# Editing a nanobody against an Atribacterota phosphoribosyltransferase

Target, a phosphoribosyltransferase from Atribacterota, possibly a single domain of it: MGGSQEGTLVERISWDDFAARVQVLLPLLQGWNPDCIVAVNAEGLLLGGLVNRILQKEVRTMGVREEPWEILWEGIGNLQGKRVAMVSGRFLRESTQEKIEAFLKDRGALSVLKMVILGRKGDYSCFPEKTEKTLFPWEEHATR

Starting nanobody, numbered sequentially along its chain: EVQLVESGGGLVQAGGSLRLSCVASGIFMRFVNWAWYRQPPGNERDWVATINRIEDYVADSVKGRFTVSRDNAKNTLYLQMNSLEPEDTATYYCWDFMLRIWGQGTLVTVSS

Co-folded model of the target and the binder:
């Protein structure tokens, strides 16, 4: 389980690390002053909900699948002239992020700032140094 | 290996101006998302200014007084600080979001 196989275990993010990283980004996002947050998939809702405790902006949601590309569901509506903060948790391919941005702009979004939890895709990342193999705090079942 | 080095801090009287610089050294990089943060004495680090893909913008507390800019050929980020006030006293840090690297900081002291 844990404890005896150092250096070979899948890397995981602690709740404390996650909170600390969000705190670095939060004032910057608040200063950008989005009109709404678009949360992509369940993990985008986690980040979006957390930052929205402070921003108190409208949150709209969508679910996507990367392969094959498909919008599974969306509650986006009209974004005419809005500054949108798109938040996602999973490591989304750059091409997927472009498709989502195009969809949001087709709905009228003026600009789309892209925030992710993992990886170097997007404009901002909580963990730009981590890969898609990294476990989120809510994903691992540790035996203690 | 990659370093961010801030400079340009010092003691200045209220109403004065300073220009801070942050130079990136090391491996070749595209510096798209940069920011300035500051840490006032005895307080937590606060965001000050950002340049990103979309636009540059500053915190409300410094709007109209501070301007952020960059020189990509020199891998340098600038913070022009005008009309300085004692509450601007802090150590100023440069931050690169893609590398998650802080600089060492440069101290700005504004006397009344």
């Amino acid at each position: 389980m844990g404890g005896s196989q150092e250096g070979t275990l899948v890397e995981r993010i602690s709740w404390d690390d996650f909170a600390a990283r969000v705190q670095v980004l939060l004032p910057l996002l608040q200063g950008w002053n989005p009109d709404c947050i678009v949360a992509v998939n369940a993990e985008g809702l986690l980040l979006g909900g957390l930052v929205n405790r402070i921003l108190q902006k409208e949150v709209r949601t969508m679910g996507v699948r990367e392969e094959p590309w498909e919008i599974l569901w969306e509650g986006i509506g009209n974004l005419q002239g809005k500054r949108v903060a798109m938040v996602s948790g999973r490591f989304l391919r750059e091409s997927t992020q472009e498709k989502i941005e195009a969809f949001l702009k087709d709905r009228g979004a003026l600009s789309v700032l892209k925030m992710v939890i993992l990886g170097r895709k997007g404009d901002y990342s909580c963990f730009p140094e981590k890969t898609e193999k990294t476990l989120f705090p809510w994903e691992e079942h540790a035996t203690r | 290996e990659v370093q961010l080095v801030e400079s340009g801090g010092g003691l200045v009287q209220a109403g004065g101006s300073l220009r801070l610089s942050c130079v990136a050294s090391g491996i070749f990089m595209r510096f798209v998302n940069w920011a300035w943060y500051r840490q006032p004495p005895g307080n937590e680090r606060d965001w000050v200014a950002t340049i990103n893909r979309i636009e540059d913008y500053v915190a409300d507390s410094v709007k109209g007084r501070f301007t952020v800019s960059r020189d990509n050929a020199k891998n340098t980020l600038y913070l022009q600080m005008n009309s300085l006030e004692p509450e601007d006293t802090a150590t100023y840090y440069c931050w690169d979001f893609m590398l998650r690297i802080w600089g060492q900081g440069t101290l700005v002291t504004v006397s009344s």

All structures and binding changes described here were computed, and none was observed in an experiment.

## Design 1: Y57Q

The binder's Y57, in CDR2, lay against target L28, G31 and W32 and hydrogen-bonded to the L28 backbone. In this binder, Y57Q was predicted to reduce binding sharply. No reliable pose emerged. Glutamine can form hydrogen bonds, but probably could not replace a broad ring on this nonpolar patch.

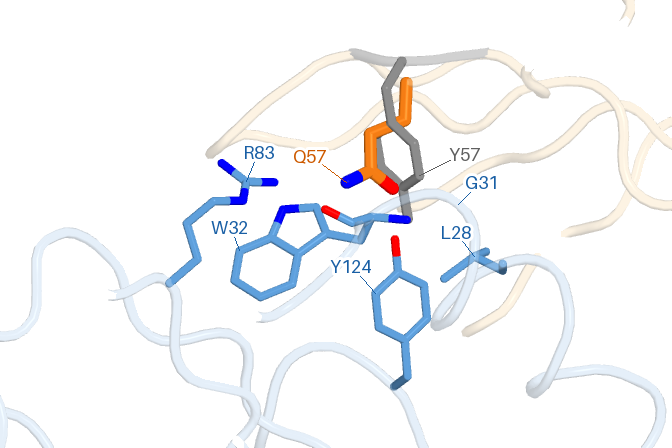
Y57Q laid onto the earlier pose near target L28, G31 and W32, with the old side chain gray, the new one orange and target residues blue. Here and below, any dashes link polar atoms that lie close in one sampled model; the text counts only contacts that most of the models share.

## Design 2: E55P

In CDR2, E55 touched target W32 and formed a salt bridge with target R83. The prediction marked E55P as a far worse binder. Its placement was uncertain. Proline removes the charge and restricts the backbone, and either could have mattered.

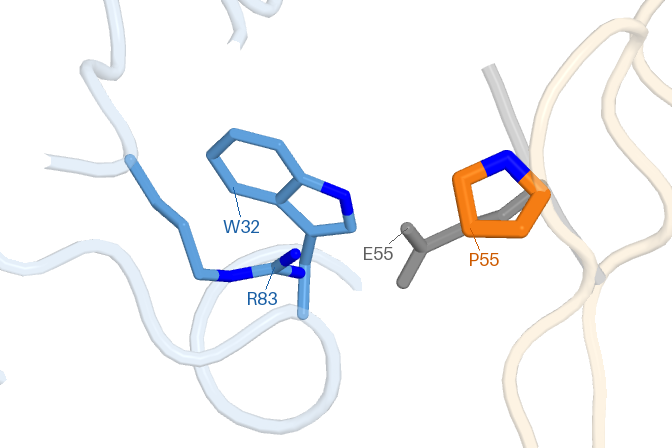
E55P laid onto the earlier pose near target W32 and R83.

## Design 3: N52F+L99F

N52 in CDR2 hydrogen-bonded to target Y124, while L99 in CDR3 only grazed target R120. On this target, N52F+L99F was a large predicted impairment. The complex could not be modelled reliably. A bulky ring without a polar group may have suited position 52 poorly, but the two edits could not be separated.

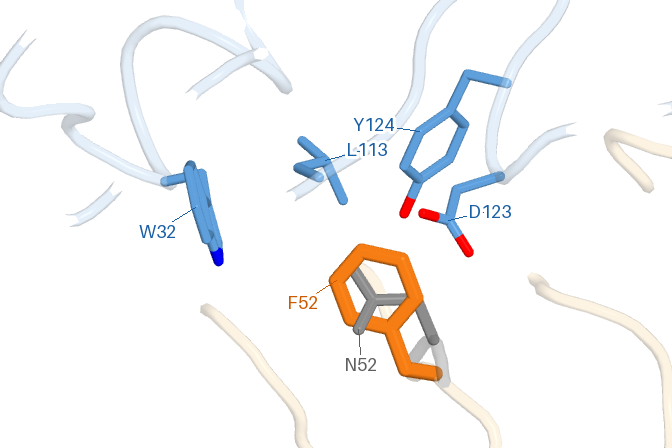
N52F laid onto the earlier pose near target W32, L113, D123 and Y124.

## Design 4: W95G

W95 in CDR3 made only a glancing contact with target V24. W95G was predicted to weaken binding greatly. It yielded no dependable pose, and so small a contact did not explain the loss. The tryptophan may have supported the binder's own structure.

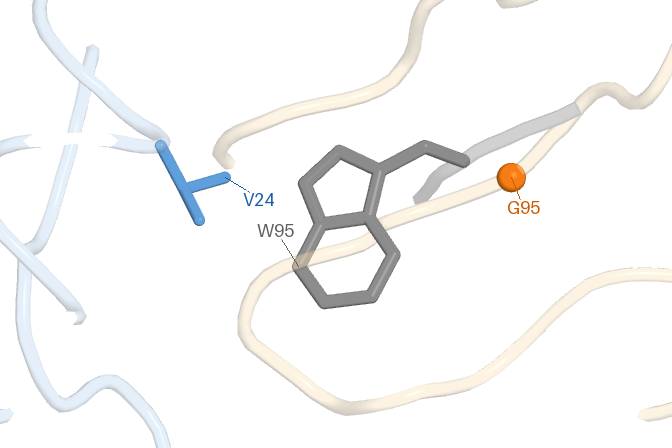
W95G near target V24.

## Design 5: N33I+R100N

N33 in CDR1 touched target D123 and Y124 and hydrogen-bonded to the D123 backbone. R100 in CDR3 touched target P128, E129 and the similarly charged R21. The computed verdict on N33I+R100N was a much poorer binder. Its position was unresolved. Isoleucine's side chain cannot hydrogen-bond, but this design alone could not assign the loss to either edit.

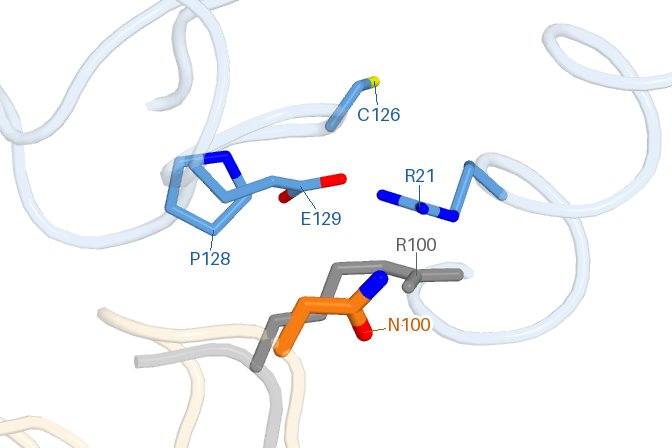
R100N near target R21, C126, P128 and E129.

## Design 6: E55H

Binder E55 still met target W32 and paired with target R83. E55H came out as a severe setback for predicted binding. Again, no trustworthy pose was found. Histidine and proline differ greatly but both lack a negative charge, which suggested that the salt bridge mattered.

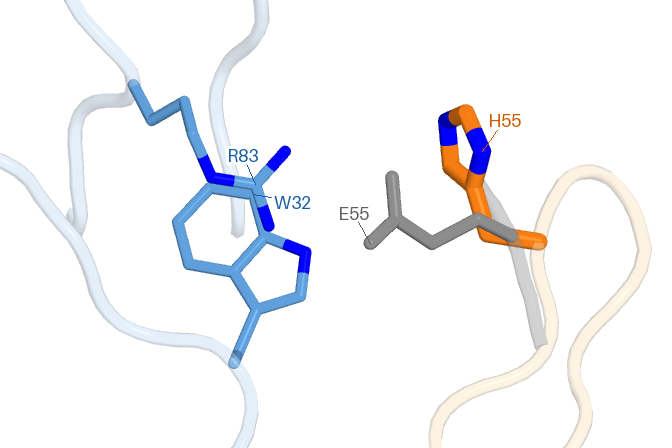
E55H laid onto the earlier pose near target W32 and R83.

## Design 7: Y57D+F97M

Y57 covered target L28, G31 and W32, and F97 in CDR3 rested against target L25, L28 and Y124. In this binder, Y57D+F97M lowered predicted binding steeply. No convincing complex formed. Placing a charge on the nonpolar patch was a plausible cause, although the effect of F97M remained unknown.

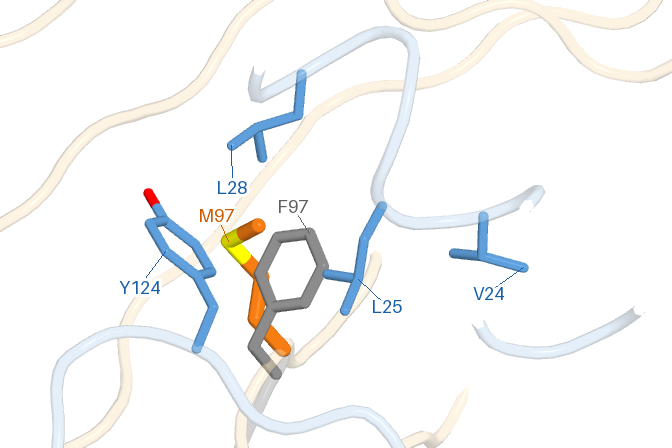
F97M laid onto the earlier pose near target V24, L25, L28 and Y124.

## Design 8: T50Y+I54S

Within CDR2, T50 touched target L28 and I54 touched target L113. The model rated T50Y+I54S a far weaker binder. It could not be placed with confidence. Crowding by tyrosine, loss of nonpolar contact with serine, or both might have been responsible.

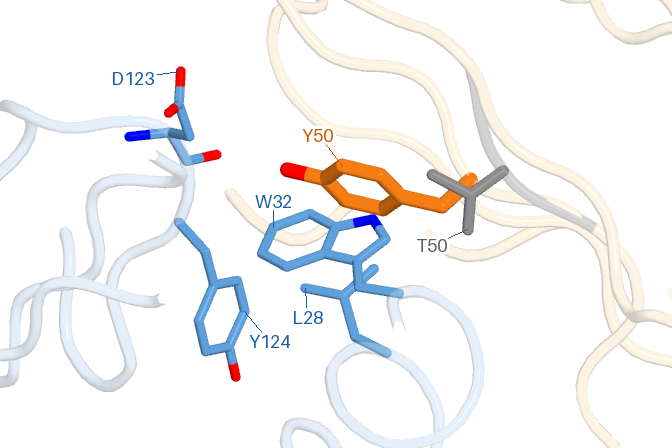
T50Y near target L28, W32, D123 and Y124.

## Design 9: F97N

The ring of binder F97 contacted target L25, L28 and Y124. On this target, F97N was a predicted improvement, and it replaced the starting design as the current lead.

N97 kept contact with target Y124 and added a hydrogen bond to the target S125 backbone. Binder I54 now reached target W32, binder W95 reached target L25, and binder M98 reached target D123. The smaller, polar residue probably satisfied an exposed backbone group while letting its neighbours settle closer.

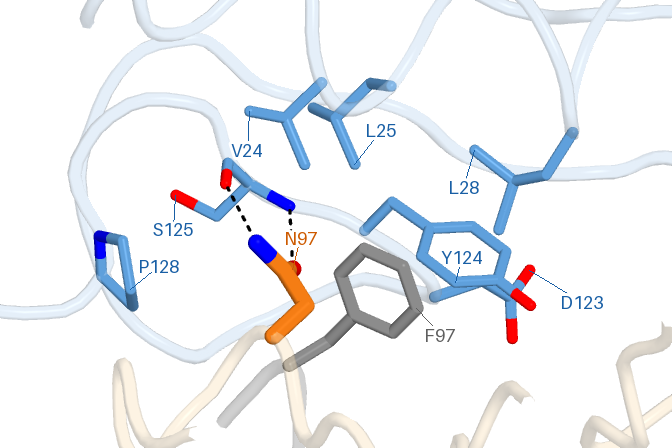
F97N near target L25, L28, Y124 and S125.

## Design 10: I54G

In the current lead, I54 lay against target W32 and L113. I54G was predicted to cut binding sharply. G54 made no lasting contact, binder N52 lost its hydrogen bond to target Y124, and binder E55 lost contact with target W32. A nonpolar side chain here seemed to steady the surrounding loop.

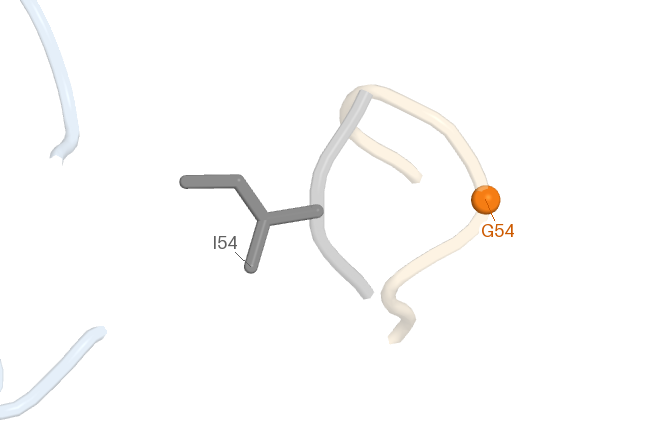
I54G, with the old binder laid onto the new pose and no target residue close enough to draw.

## Design 11: N52T

Binder N52 both touched and hydrogen-bonded to target Y124. The prediction labelled N52T a worse binder. T52 kept the contact but lost the bond, and binder I54 no longer met target W32. Threonine is polar, but its shorter reach probably left the hydroxyl poorly placed.

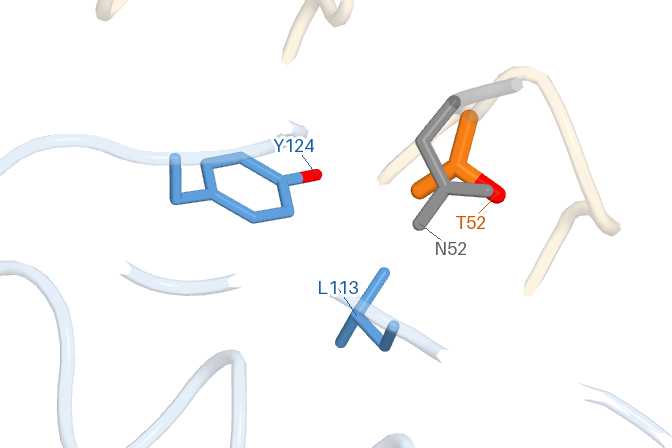
N52T near target L113 and Y124.

## Design 12: Y57W

Y57 retained its contacts with target L28, G31 and W32 and its bond to the L28 backbone. For predicted binding, Y57W was about a wash, and the current lead stood.

W57 preserved these interactions and also reached target L113. However, binder N52 lost its close fit against target Y124, binder R53 its bond to the target V112 backbone, and binder I54 its contact with target W32. The larger ring's gain was apparently offset nearby.

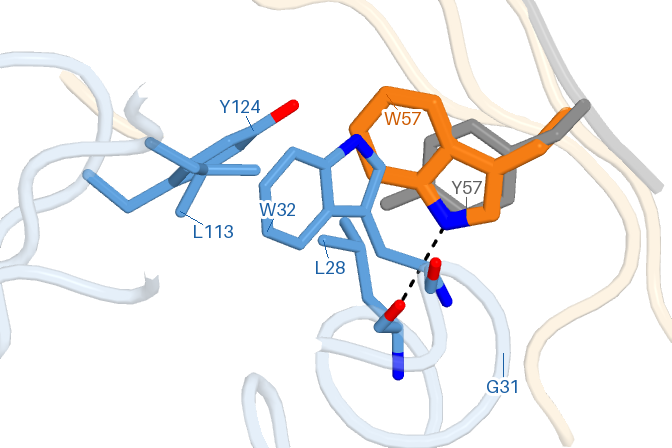
Y57W near target L28, G31, W32 and L113.

## Design 13: R53Y

R53 in CDR2 formed salt bridges with target E101 and D123 and hydrogen-bonded to the target V112 backbone, while sitting near the positive target K114. In this binder, R53Y was expected to reduce binding greatly. No reliable pose remained. Pairing with the acidic residues probably outweighed any repulsion from the lysine.

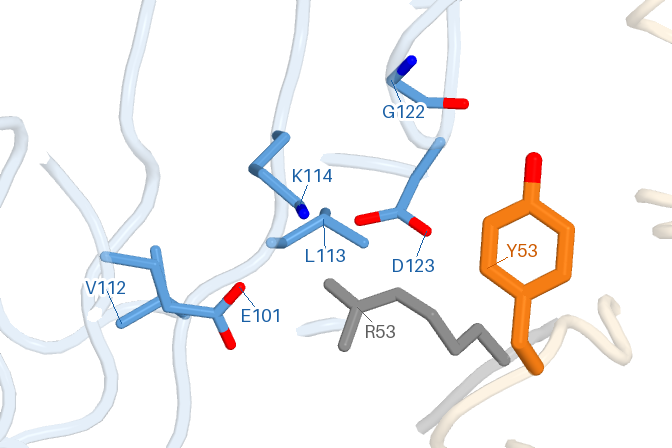
R53Y laid onto the earlier pose near target E101, V112, K114 and D123.

## Design 14: Y57D+L99Q

Y57 lay across target L28, G31 and W32, whereas L99 just brushed target R120. The computation flagged Y57D+L99Q as a much worse binder. Its pose was uncertain. L99Q could have contributed, but every design lacking a ring at position 57 had fared badly.

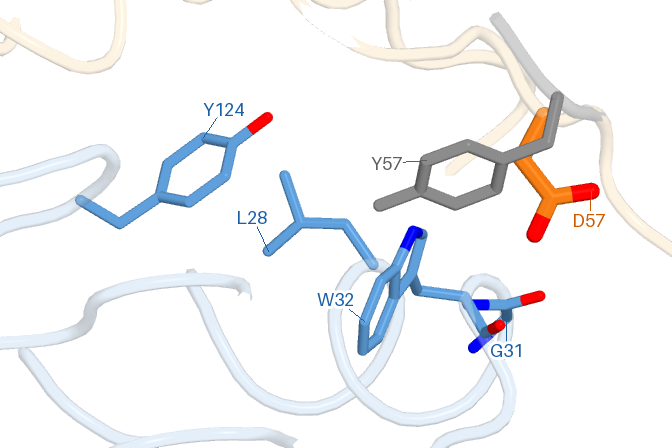
Y57D laid onto the earlier pose near target L28, G31 and W32.

## Design 15: I54L+M98W

I54 touched target W32 and L113. M98 in CDR3 contacted target R120, D123, Y124 and S125, and its backbone hydrogen-bonded to R120. On this target, I54L+M98W improved predicted binding and became the current lead, with F97N retained.

L54 kept isoleucine's partners. W98 kept the backbone bond and lay against target R120 and K121, giving up the other contacts. Binder R53 fitted more closely against target D123, while binder N52 eased away from target Y124 but kept its hydrogen bond. An indole can lie favorably along basic side chains, though neither edit could be credited alone.

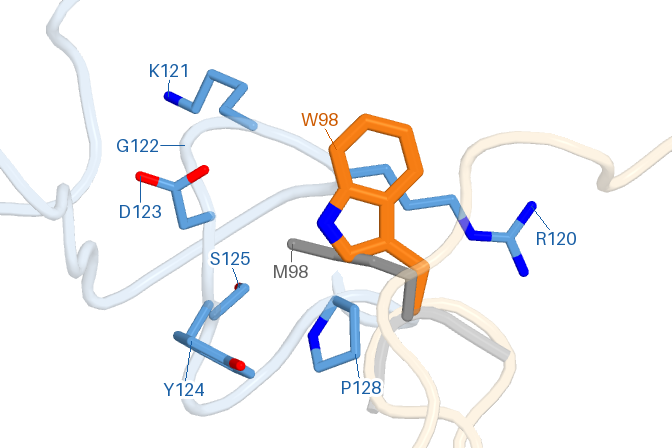
M98W near target R120, K121, D123, Y124 and S125.

## Design 16: Y57F

Y57 offered a ring to target L28, G31 and W32 and a hydroxyl to the L28 backbone. Y57F left predicted binding essentially unchanged and was not carried forward. F57 lost the hydrogen bond but kept the other contacts. Read alongside the glutamine, aspartate and tryptophan designs, this suggested that the ring was the important part.

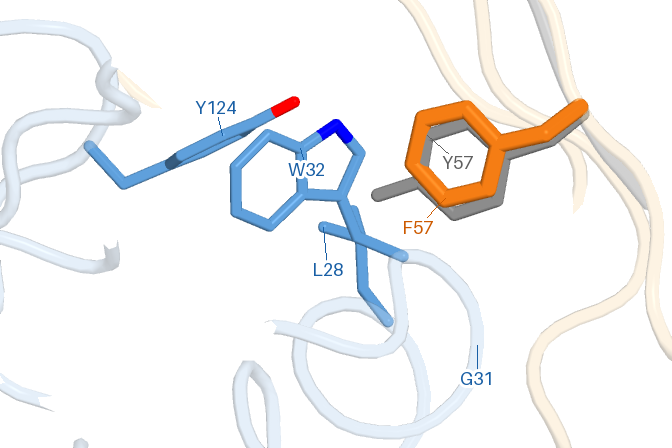
Y57F near target L28, G31 and W32.

## Design 17: N52H

Binder N52 held its hydrogen bond to target Y124. The computed assessment of N52H was a far poorer binder.

H52 touched target L113, D123 and Y124 but lacked that bond. Binder Y37 and W95 gained contact with target L28, while binder Y37 lost contact with target V24, binder T50 left target L28, and binder R53 lost its salt bridge to target E101. As with threonine, the missing bond probably mattered, and the ring seemed also to shift the interface.

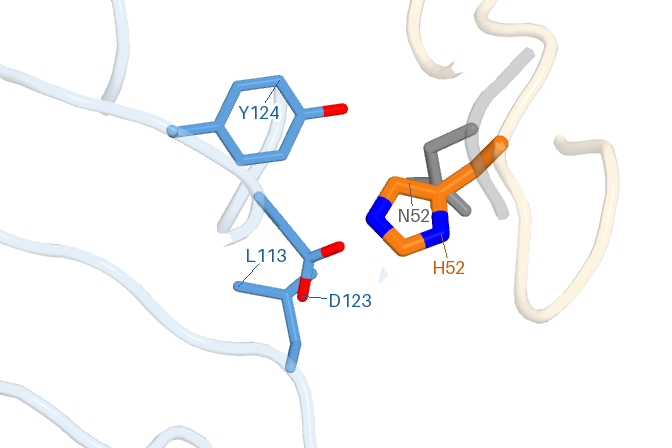
N52H near target L113, D123 and Y124.

## Design 18: R100N

R100 touched target R21, P128 and E129, forming a salt bridge with E129 but sitting close to the like charge of R21. On this target, R100N was a predicted gain and became the current lead.

N100 touched only target P128, and binder framework residue W102 gained contact with target V24. Relief of repulsion may have outweighed the lost salt bridge. This also cast suspicion on N33I in design 5, although the surrounding sequence had since changed.

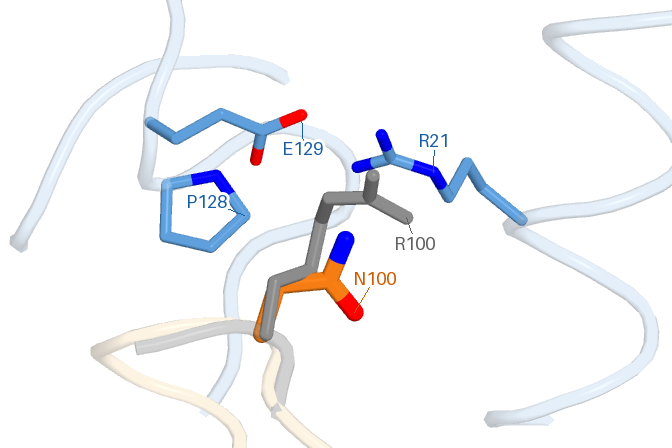
R100N near target R21, P128 and E129.

## The final design and what the target wants

The best design overall carried I54L+F97N+M98W+R100N. It was predicted to bind far better than the starting nanobody, with a confidently modelled interface.

Final sequence: EVQLVESGGGLVQAGGSLRLSCVASGIFMRFVNWAWYRQPPGNERDWVATINRLEDYVADSVKGRFTVSRDNAKNTLYLQMNSLEPEDTATYYCWDNWLNIWGQGTLVTVSS

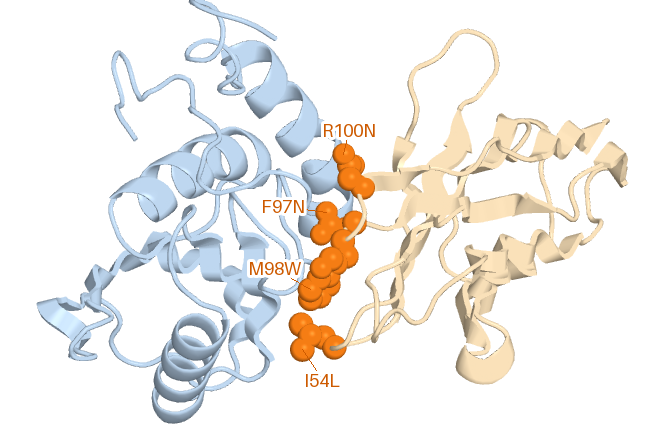
The final complex, with the target pale blue, the binder pale orange and side chains that differ from the start shown as orange spheres.

In CDR2, the predictions favored an aromatic ring at binder position 57, over target L28, G31 and W32, and a leucine or isoleucine at 54, against target W32 and L113. They also favored binder R53 facing target E101 and D123, binder E55 facing target R83, and binder N52 hydrogen-bonded to target Y124.

In CDR3, they favored keeping W95 beside target V24 and L25, with a small polar asparagine at 97 to reach the target S125 backbone and a neutral asparagine at 100. Binder W98 beside target R120 and K121 was supported only together with L54. Binder N33 and T50 contacted the target but were never edited alone, and the framework contacts of binder Y37, W47 and W102 went untested.

The predictions argued against glycine at binder position 54 or 95, a polar residue without a ring at 57, loss of the charge at 53 or 55, a ring or threonine at 52, and a positive charge facing target R21.